Antibody Fv design against an arthropod PNT domain-containing protein

Target sequence: MPAQVPPLTPGTNKKMTEALKASFASWEKEQIKLNIVKDPREWNETAVEHWLSWAIREFSLEGVKLQQFCMRGKDICAMGKEAFLARAPPFMGDILWEHLEILQKGVEYTDCYPP

Starting Fv, with the heavy chain (HC) and light chain (LC) each numbered sequentially: VH: QVQLQQSDAELVKPGASVKISCKASGYSFLLRGVHWVKQKPEQGLEWIGYIYPFNDYTKYNEKFKGKATLTADKSSSTAYMQLNSLTSEDSAVYFCKMGAEGYWGQGTTLTVSS VL: DIVMTQSQKFMSTSLGNRVSVTCKASQNLYFVLAWFQQKPGQSPKTLIYSIPLRSSGVPDRFTGSGSGTDFTLTINNVQSEDLAEYFCQQDLSYPVTFGGGTKLEIK

Backbone model:
């Protein structure tokens, strides 16, 4: 039913990915101040709350609720895209998921190319 | 360096409309809501709404529906707020704001002369 | 809507003193609360953008504390340039809402 899909759920695309990368410095700054590890799969519940609160403020994520994500980073990363998006409003959830995917890929890139 | 540069102060007559601009530089415009805030001395700060430049989504405070219209120009990284049917109650300083750290524009003073 | 209450509208203190500005939210904000400083004739300046995080360039004598519904901005070693109005804000839930402000006078 395309007519009932909100216009705020464009799905993941390269334009969104490029825009999200521009916010990496903002998250990295907050992450360093809070001593949160880079790998989101290693985040405790508090670190997940900090990430969500940052994203809500940075991307103006109307309707995202922290209580829907009271879990460890490993659980968020492992739940799969469909389950993740069901916990957030359309479009807002896509932004969160894509940012989370970028963070995970950043760690994998580092692991694959050791000094 | 993040900068939000707003348009100059406006002096207008009741019943007119104005369009206030907010140009962002030093920060990605596309996936950040540009928020607008009204300040009157006796009423404090009021959130007007935001626009999301990626897809032009807008959300308005109910108090400002019909009063404010938010638009954005992605190519110039500029957000706009149009205020319609102006009255003396619309005389205020208007700010734009964006980002997790809360970057504020310098403000645009609107005076509606009765 | 989340109501933000700053019970003290005015506060007076002396140079070098410690002052605490309070803010109460009608709903749980976790630690997602910001503090702004606004000097006369100027735009607001973010001091704390989420408890306890200070914005860049803000002196460490400004500290934010609290969680849930009760929050405090503490200004240690008050300086003459701290003459301003202080607002709390939540943007965890829409509409975004602000406290009524606390005007700090320095004797």
């Amino acid at each position: 039913m395309p007519a009932q899909v909100p216009p705020l759920t464009p799905g993941t695309n390269k334009k969104m990915t490029e825009a999200l990368k521009a916010s990496f410095a903002s998250w990295e700054k907050e992450q360093i101040k809070l001593n949160i590890v880079k790998d989101p799969r290693e985040w405790n519940e508090t670190a997940v709350e900090h990430w969500l609160s940052w994203a809500i403020r940075e991307f103006s994520l109307e309707g995202v609720k922290l209580q829907q994500f009271c879990m460890r980073g490993k659980d968020i990363c492992a739940m799969g895209k469909e389950a993740f998006l069901a916990r957030a409003p359309p479009f807002m959830g896509d932004i969160l998921w894509e940012h989370l995917e970028i963070l995970q890929k950043g760690v994998e890139y580092t692991d694959c190319y050791p000094p | 360096q993040v900068q939000l540069q707003q348009s100059d102060a406006e002096l207008v007559k009741p019943g007119a409309s104005v369009k206030i601009s907010c140009k962002a530089s030093g920060y990605s415009f596309l996936l950040r809501g540009v928020h607008w805030v009204k300040q009157k001395p006796e009423q404090g700060l009021e959130w007007i709404g935001y626009i999301y430049p990626f897809n032009d989504y807008t959300k308005y405070n109910e108090k400002f529906k019909g009063k404010a219209t938010l638009t954005a120009d992605k190519s110039s990284s500029t957000a706009y707020m149009q205020l319609n049917s102006l009255t003396s109650e619309d005389s205020a300083v208007y700010f734009c704001k964006m980002g997790a750290e809360g970057y504020w524009g310098q403000g645009t003073t609107l005076t509606v002369s009765s | 809507d989340i109501v933000m209450t700053q019970s003290q509208k005015f506060m007076s203190t002396s140079l070098g003193n410690r002052v605490s500005v309070t803010c109460k939210a009608s709903q749980n904000l976790y630690f997602v609360l910001a503090w702004f400083q606004q000097k006369p004739g100027q735009s607001p300046k973010t001091l704390i953008y989420s408890i306890p995080l200070r914005s860049s360039g803000v002196p460490d004598r400004f500290t934010g504390s609290g969680s849930g519904t009760d929050f405090t901005l503490t200004i240690n070693n008050v300086q003459s340039e701290d003459l301003a109005e202080y607002f709390c804000q939540q943007d965890l839930s829409y509409p975004v809402t602000f406290g009524g402000g606390t005007k700090l006078e320095i004797k």

No binding measurements enter this account; all structures and outcomes were computed.

Step 1 introduced LC Phe31→Gln/Leu53→Trp. Phe31 had rested against target Glu49 and His50, and Leu53 against target Glu30, Lys33 and Leu34. After these mutations, predicted affinity was far lower, and the starting design remained the incumbent. The variant could not be placed reliably on the target. Losing an aromatic face or crowding the leucine's site could each have been responsible.

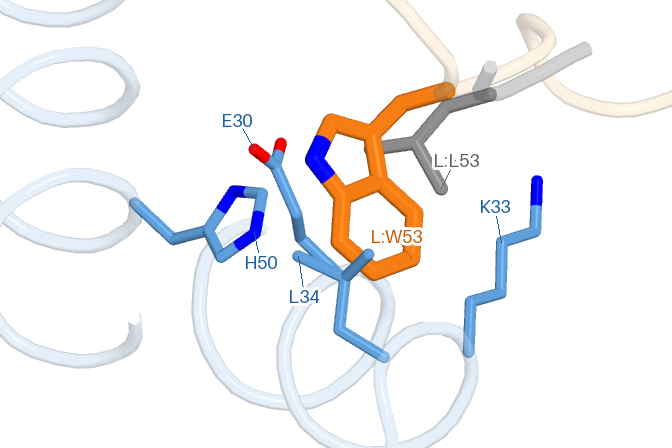
LC Leu53→Trp laid onto the earlier pose near target Glu30, Lys33, Leu34 and His50, with the old side chain gray, the new one orange and target residues blue. These views use one predicted model apiece and draw its polar contacts as dashes; the text goes by what most predictions agree on, which may be fewer bonds.

Step 2 tried HC Tyr52→Met/Ala100→Lys. Tyr52 had hydrogen-bonded to the backbone of target Phe59 and touched Phe59, Phe91 and Ile95. Ala100 had lain against target Arg57 and Glu58, bonding to both through its backbone. Under this pair, computed affinity went down sharply, and no dependable binding mode emerged. A long, positive lysine may have fitted badly beside Arg57, though the lost ring was also a suspect.

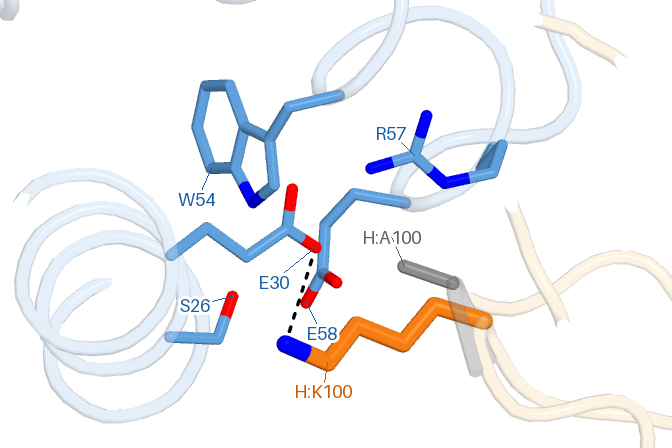
HC Ala100→Lys with target Ser26, Glu30, Trp54, Arg57 and Glu58.

Step 3 made the single mutation HC Tyr27→Phe, at a tyrosine that had hydrogen-bonded to target Glu58. The predicted verdict was an improved binder, which became the incumbent. Phe27 had no persistent target contact, and HC Leu31 lost touch with target Met16. The contacts did not explain the gain, but the hydroxyl was evidently dispensable.

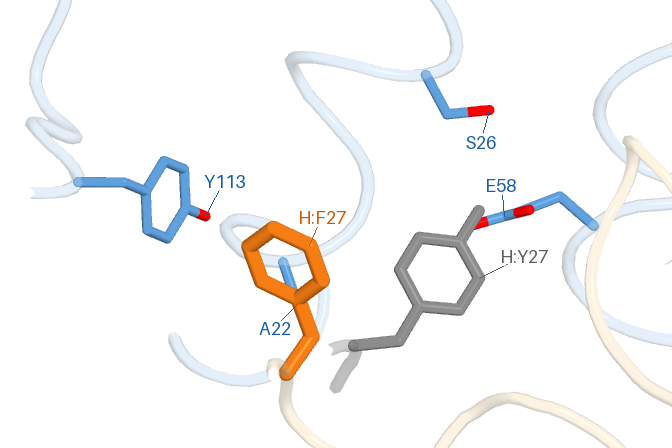
HC Tyr27→Phe with target Ala22, Ser26, Glu58 and Tyr113.

Step 4 combined HC Ser28→Ile/LC Ser50→Asp. The HC serine had grazed target Ala19 and Ala22, and the LC serine target Arg57. With both applied, binding was predicted to be greatly reduced, and they were dropped. Ile28 leaned on Ala22. Asp50 formed a salt bridge with Arg57 and a hydrogen bond to target Ser53, but also sat near target Glu30. That repulsion may have outweighed the new bonds, as may the loss of HC Arg32's bond to the Ala22 backbone.

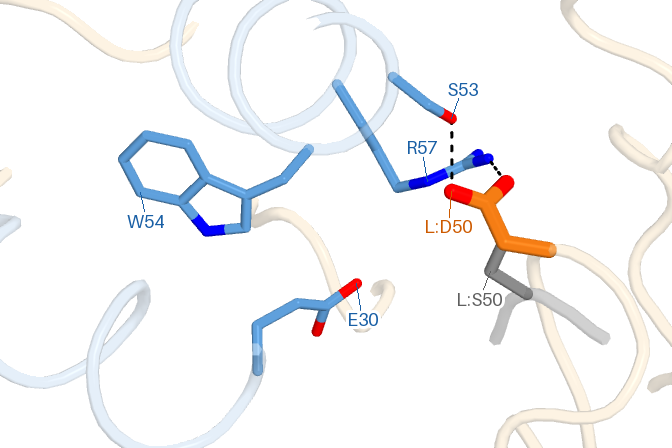
LC Ser50→Asp with target Glu30, Ser53, Trp54 and Arg57.

Step 5 tested HC Ser28→Arg/LC Leu53→Ile, at the serine skirting target Ala19 and Ala22 and the leucine lying on target Glu30, Lys33 and Leu34. Carrying these, the binder formed a much weaker modelled interaction than the incumbent. Arg28 reached Ala22 and Ile53 kept the leucine's partners, while contacts from HC Glu101 to target Lys29 and LC Val32 to target Arg57 disappeared. Bulk at HC 28 or altered branching at LC 53 may have shifted the fit.

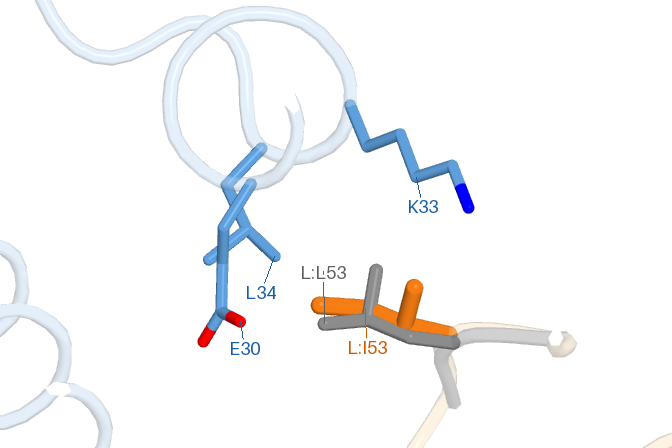
LC Leu53→Ile with target Glu30, Lys33 and Leu34.

Step 6 brought in HC Phe27→Ile/Tyr50→Leu. Phe27 had lacked a lasting target contact, whereas Tyr50 had covered target Ser60. Compared with the incumbent, the pair was predicted to reduce affinity and was discarded. Ile27 also stayed clear of the target, and Leu50 only brushed Ser60. Leucine probably covered that serine less well than a flat ring, although an effect of Ile27 on its own loop was possible.

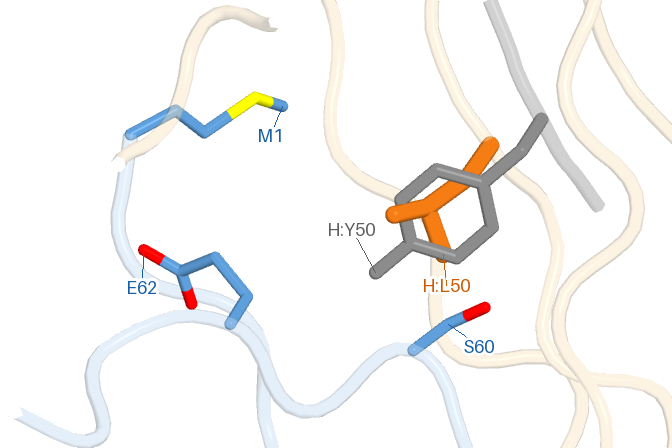
HC Tyr50→Leu with target Met1, Ser60 and Glu62.

Step 7 paired HC Tyr52→Phe/LC Asp91→Glu. In the incumbent, Tyr52 had touched target Met1 and Phe91 and bonded to the Phe59 backbone, while Asp91 had lain against target Arg57. After these mutations, predicted affinity was higher, and both were carried forward. Phe52 settled among target Phe59, Phe91 and Ile95, and Glu91 stayed against Arg57. A purely nonpolar ring plausibly suited that hydrophobic patch, but neither mutation was tested alone.

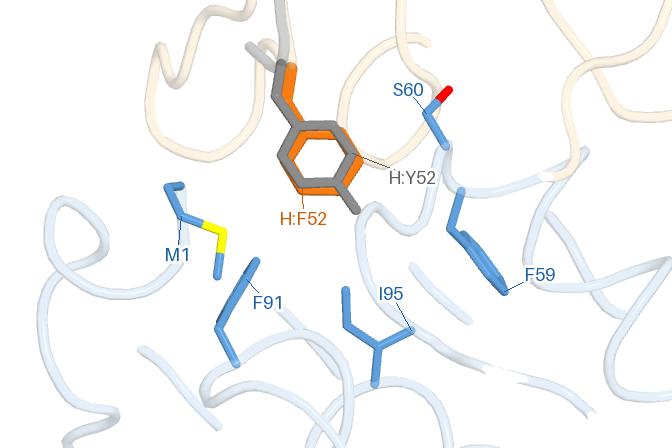
HC Tyr52→Phe with target Met1, Phe59, Ser60, Phe91 and Ile95.

Step 8 applied HC Phe54→Leu/LC Ile51→Val. Phe54 had spanned target Thr12, Lys15, Met16 and Phe91; Ile51 had no regular target partner. Under this combination, computed affinity went down, so the incumbent stood. Leu54 retained only Met16, Val51 remained off the target, and HC Phe52 lost target Ile95. Thinner hydrophobic coverage or a loosened LC loop may have outweighed a new hydrogen bond from HC Tyr50 to target Glu62.

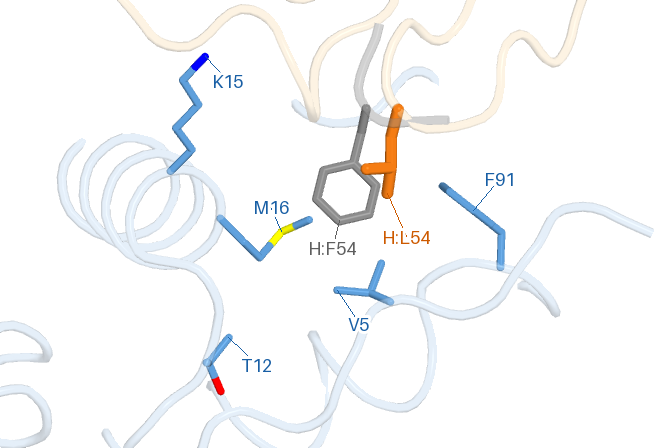
HC Phe54→Leu with target Val5, Thr12, Lys15, Met16 and Phe91.

Step 9 introduced HC Tyr50→Trp/Tyr57→Glu. Tyr50 had lain on target Ser60 and bonded to its backbone; Tyr57 had touched target Met1 and bonded to Glu62. The predicted verdict was a severely impaired binder, which was set aside. Trp50 still bonded to Ser60, but Glu57, now touching target Pro2, put a negative charge near Glu62. HC Phe52 also lost target Phe59 and Ile95. Charge repulsion was a likely cause, perhaps compounded by tryptophan's bulk.

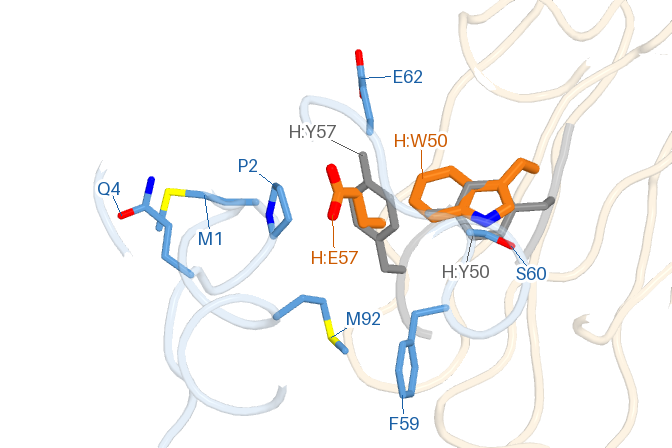
HC Tyr50→Trp/Tyr57→Glu with target Met1, Pro2, Gln4, Phe59, Ser60, Glu62 and Met92.

Step 10 made HC Leu31→Ile, at a residue nestled against target Ala19, Leu20 and Phe59. With it applied, binding was expected to be roughly maintained, and the incumbent was kept. Ile31 met the same residues, suggesting that this nonpolar site accepted either shape.

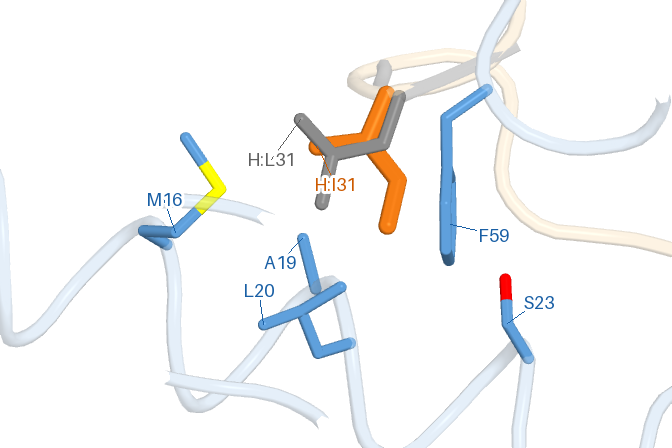
HC Leu31→Ile with target Met16, Ala19, Leu20, Ser23 and Phe59.

Step 11 tried HC Phe54→Met/LC Ser50→Arg. Phe54 had contacted target Thr12, Lys15, Met16 and Phe91, and Ser50 had skimmed target Ser53 and Arg57. Carrying this pair, the binder was predicted to interact far more weakly than the incumbent. No trustworthy complex was obtained, so the cause was uncertain. Arginine may have crowded and repelled Arg57.

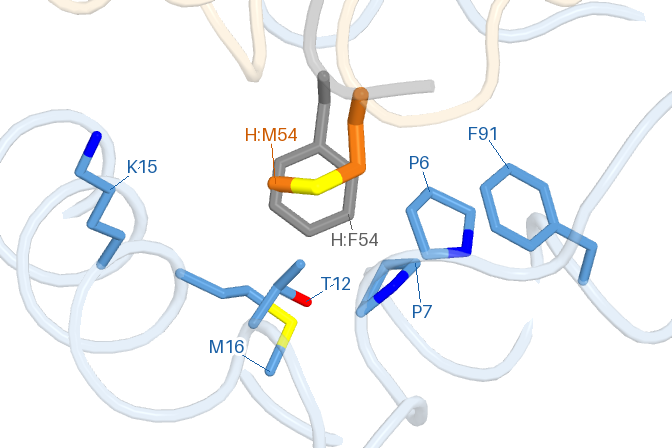
HC Phe54→Met with target Pro6, Pro7, Thr12, Lys15, Met16 and Phe91.

Step 12 combined HC Phe54→Leu/LC Leu33→Phe. Phe54 still lay across target Thr12, Lys15, Met16 and Phe91, while Leu33 did not reliably reach the target. Compared with the incumbent, the pair was predicted to enhance affinity, and the variant took its place. Leu54 held both Met16 and Phe91 this time, HC Leu30 and Leu31 gained target Lys15 and Met16 respectively, and HC Tyr50 bonded to target Glu62. Phe33 stayed off the target. Since Leu54 also appeared in step 8, the difference probably arose indirectly from the accompanying LC mutations.

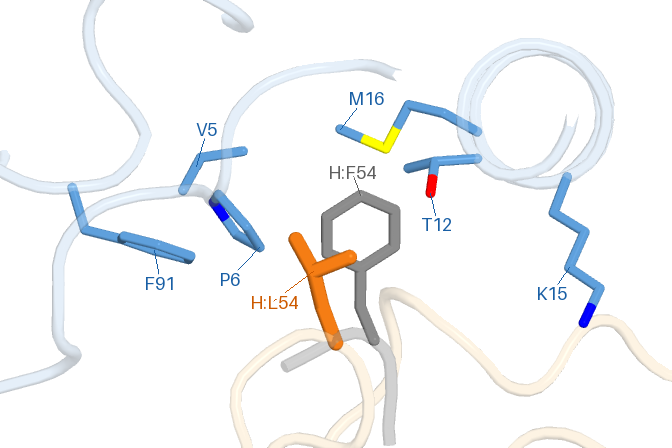
HC Phe54→Leu with target Val5, Pro6, Thr12, Lys15, Met16 and Phe91.

Step 13 tested HC Tyr50→Phe/LC Tyr94→Phe. Both tyrosines had bonded to the target Ser60 backbone and contacted Glu62, Tyr50 through a hydrogen bond. After the mutations, predicted affinity was about the same, and the tyrosines were retained. The hydrogen bonds vanished, but both rings lay against Ser60 and Phe94 kept Glu62. The rings apparently mattered more than their hydroxyls.

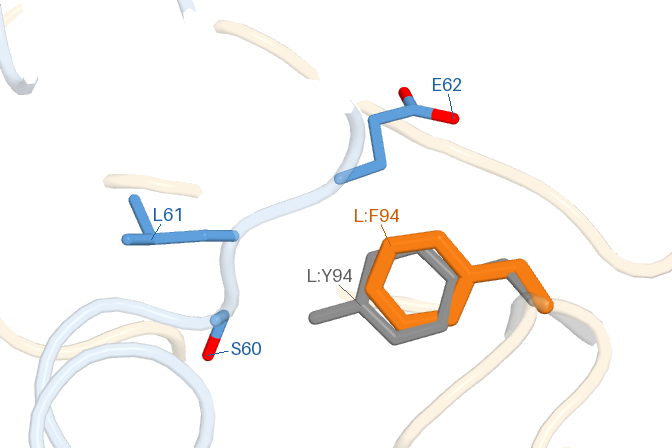
LC Tyr94→Phe with target Ser60, Leu61 and Glu62.

Step 14 made HC Ser28→Asn, where the serine had only glanced off target Glu18, Ala19 and Ala22. Under this mutation, computed affinity held roughly steady, leaving the incumbent in place. Asn28 touched both alanines and bonded to the Ala19 backbone and target Ser23. These bonds may merely have replaced bonds to water.

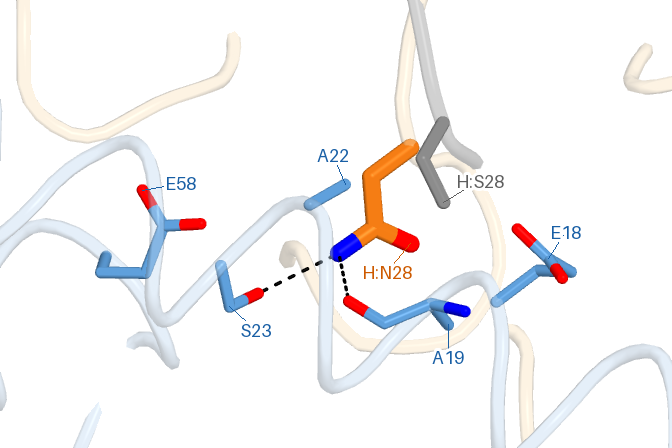
HC Ser28→Asn with target Glu18, Ala19, Ala22, Ser23 and Glu58.

Step 15 introduced HC Asn55→Phe/LC Ser56→Trp. Asn55 had lightly touched target Pro2, Gln4 and Pro6, and Ser56 had hydrogen-bonded to target Lys29. The predicted verdict was a roughly equivalent binder, which was not adopted. Phe55 lay against target Pro2, Pro6 and Phe91, and LC Ser50 gained bonds to target Glu30 and His50, but Trp56 made no stable contact. Gains and losses may have cancelled.

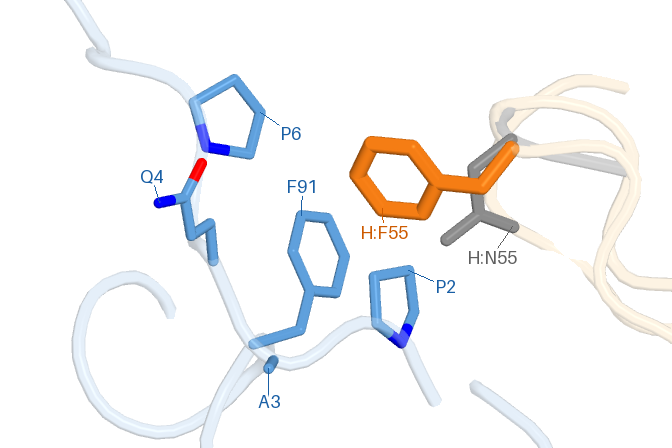
HC Asn55→Phe with target Pro2, Ala3, Gln4, Pro6 and Phe91.

The best design was that of step 12, carrying HC Tyr27→Phe/Tyr52→Phe/Phe54→Leu and LC Leu33→Phe/Asp91→Glu. It had a confidently modelled interface and was predicted to bind far better than the start.

Its sequence: VH: QVQLQQSDAELVKPGASVKISCKASGFSFLLRGVHWVKQKPEQGLEWIGYIFPLNDYTKYNEKFKGKATLTADKSSSTAYMQLNSLTSEDSAVYFCKMGAEGYWGQGTTLTVSS VL: DIVMTQSQKFMSTSLGNRVSVTCKASQNLYFVFAWFQQKPGQSPKTLIYSIPLRSSGVPDRFTGSGSGTDFTLTINNVQSEDLAEYFCQQELSYPVTFGGGTKLEIK

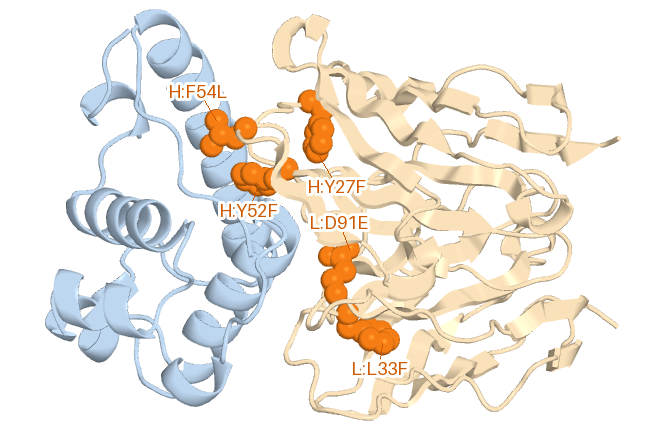
The whole final complex, with the target pale blue, the binder pale orange and side chains that differ from the start as orange spheres.

Overall, the predictions favored nonpolar side chains against target Met16, Ala19, Leu20, Phe59 and Phe91: Leu or Ile at HC 31, Phe at HC 52 and, depending on the LC, Leu at HC 54. Around target Ser60 and Glu62 they favored Tyr or Phe at HC 50 and LC 94, with Tyr kept at HC 57. The best design also retained small HC Ala100 against target Arg57 and Glu58, LC Phe31 on target Glu49 and His50, and LC Leu53 on target Glu30, Lys33 and Leu34. Its salt bridges, HC Arg32 to target Glu58 and HC Glu101 to target Lys29, were never tested by mutation.

The predictions argued against either charge at LC 50, between target Glu30 and Arg57, as well as an acid at HC 57, lysine at HC 100, Ile or Arg at HC 28, and replacing LC Leu53, although all of that evidence came from paired mutations. They favored nonpolar fit without nearby like charges, while extra hydrogen bonds alone brought no predicted gain.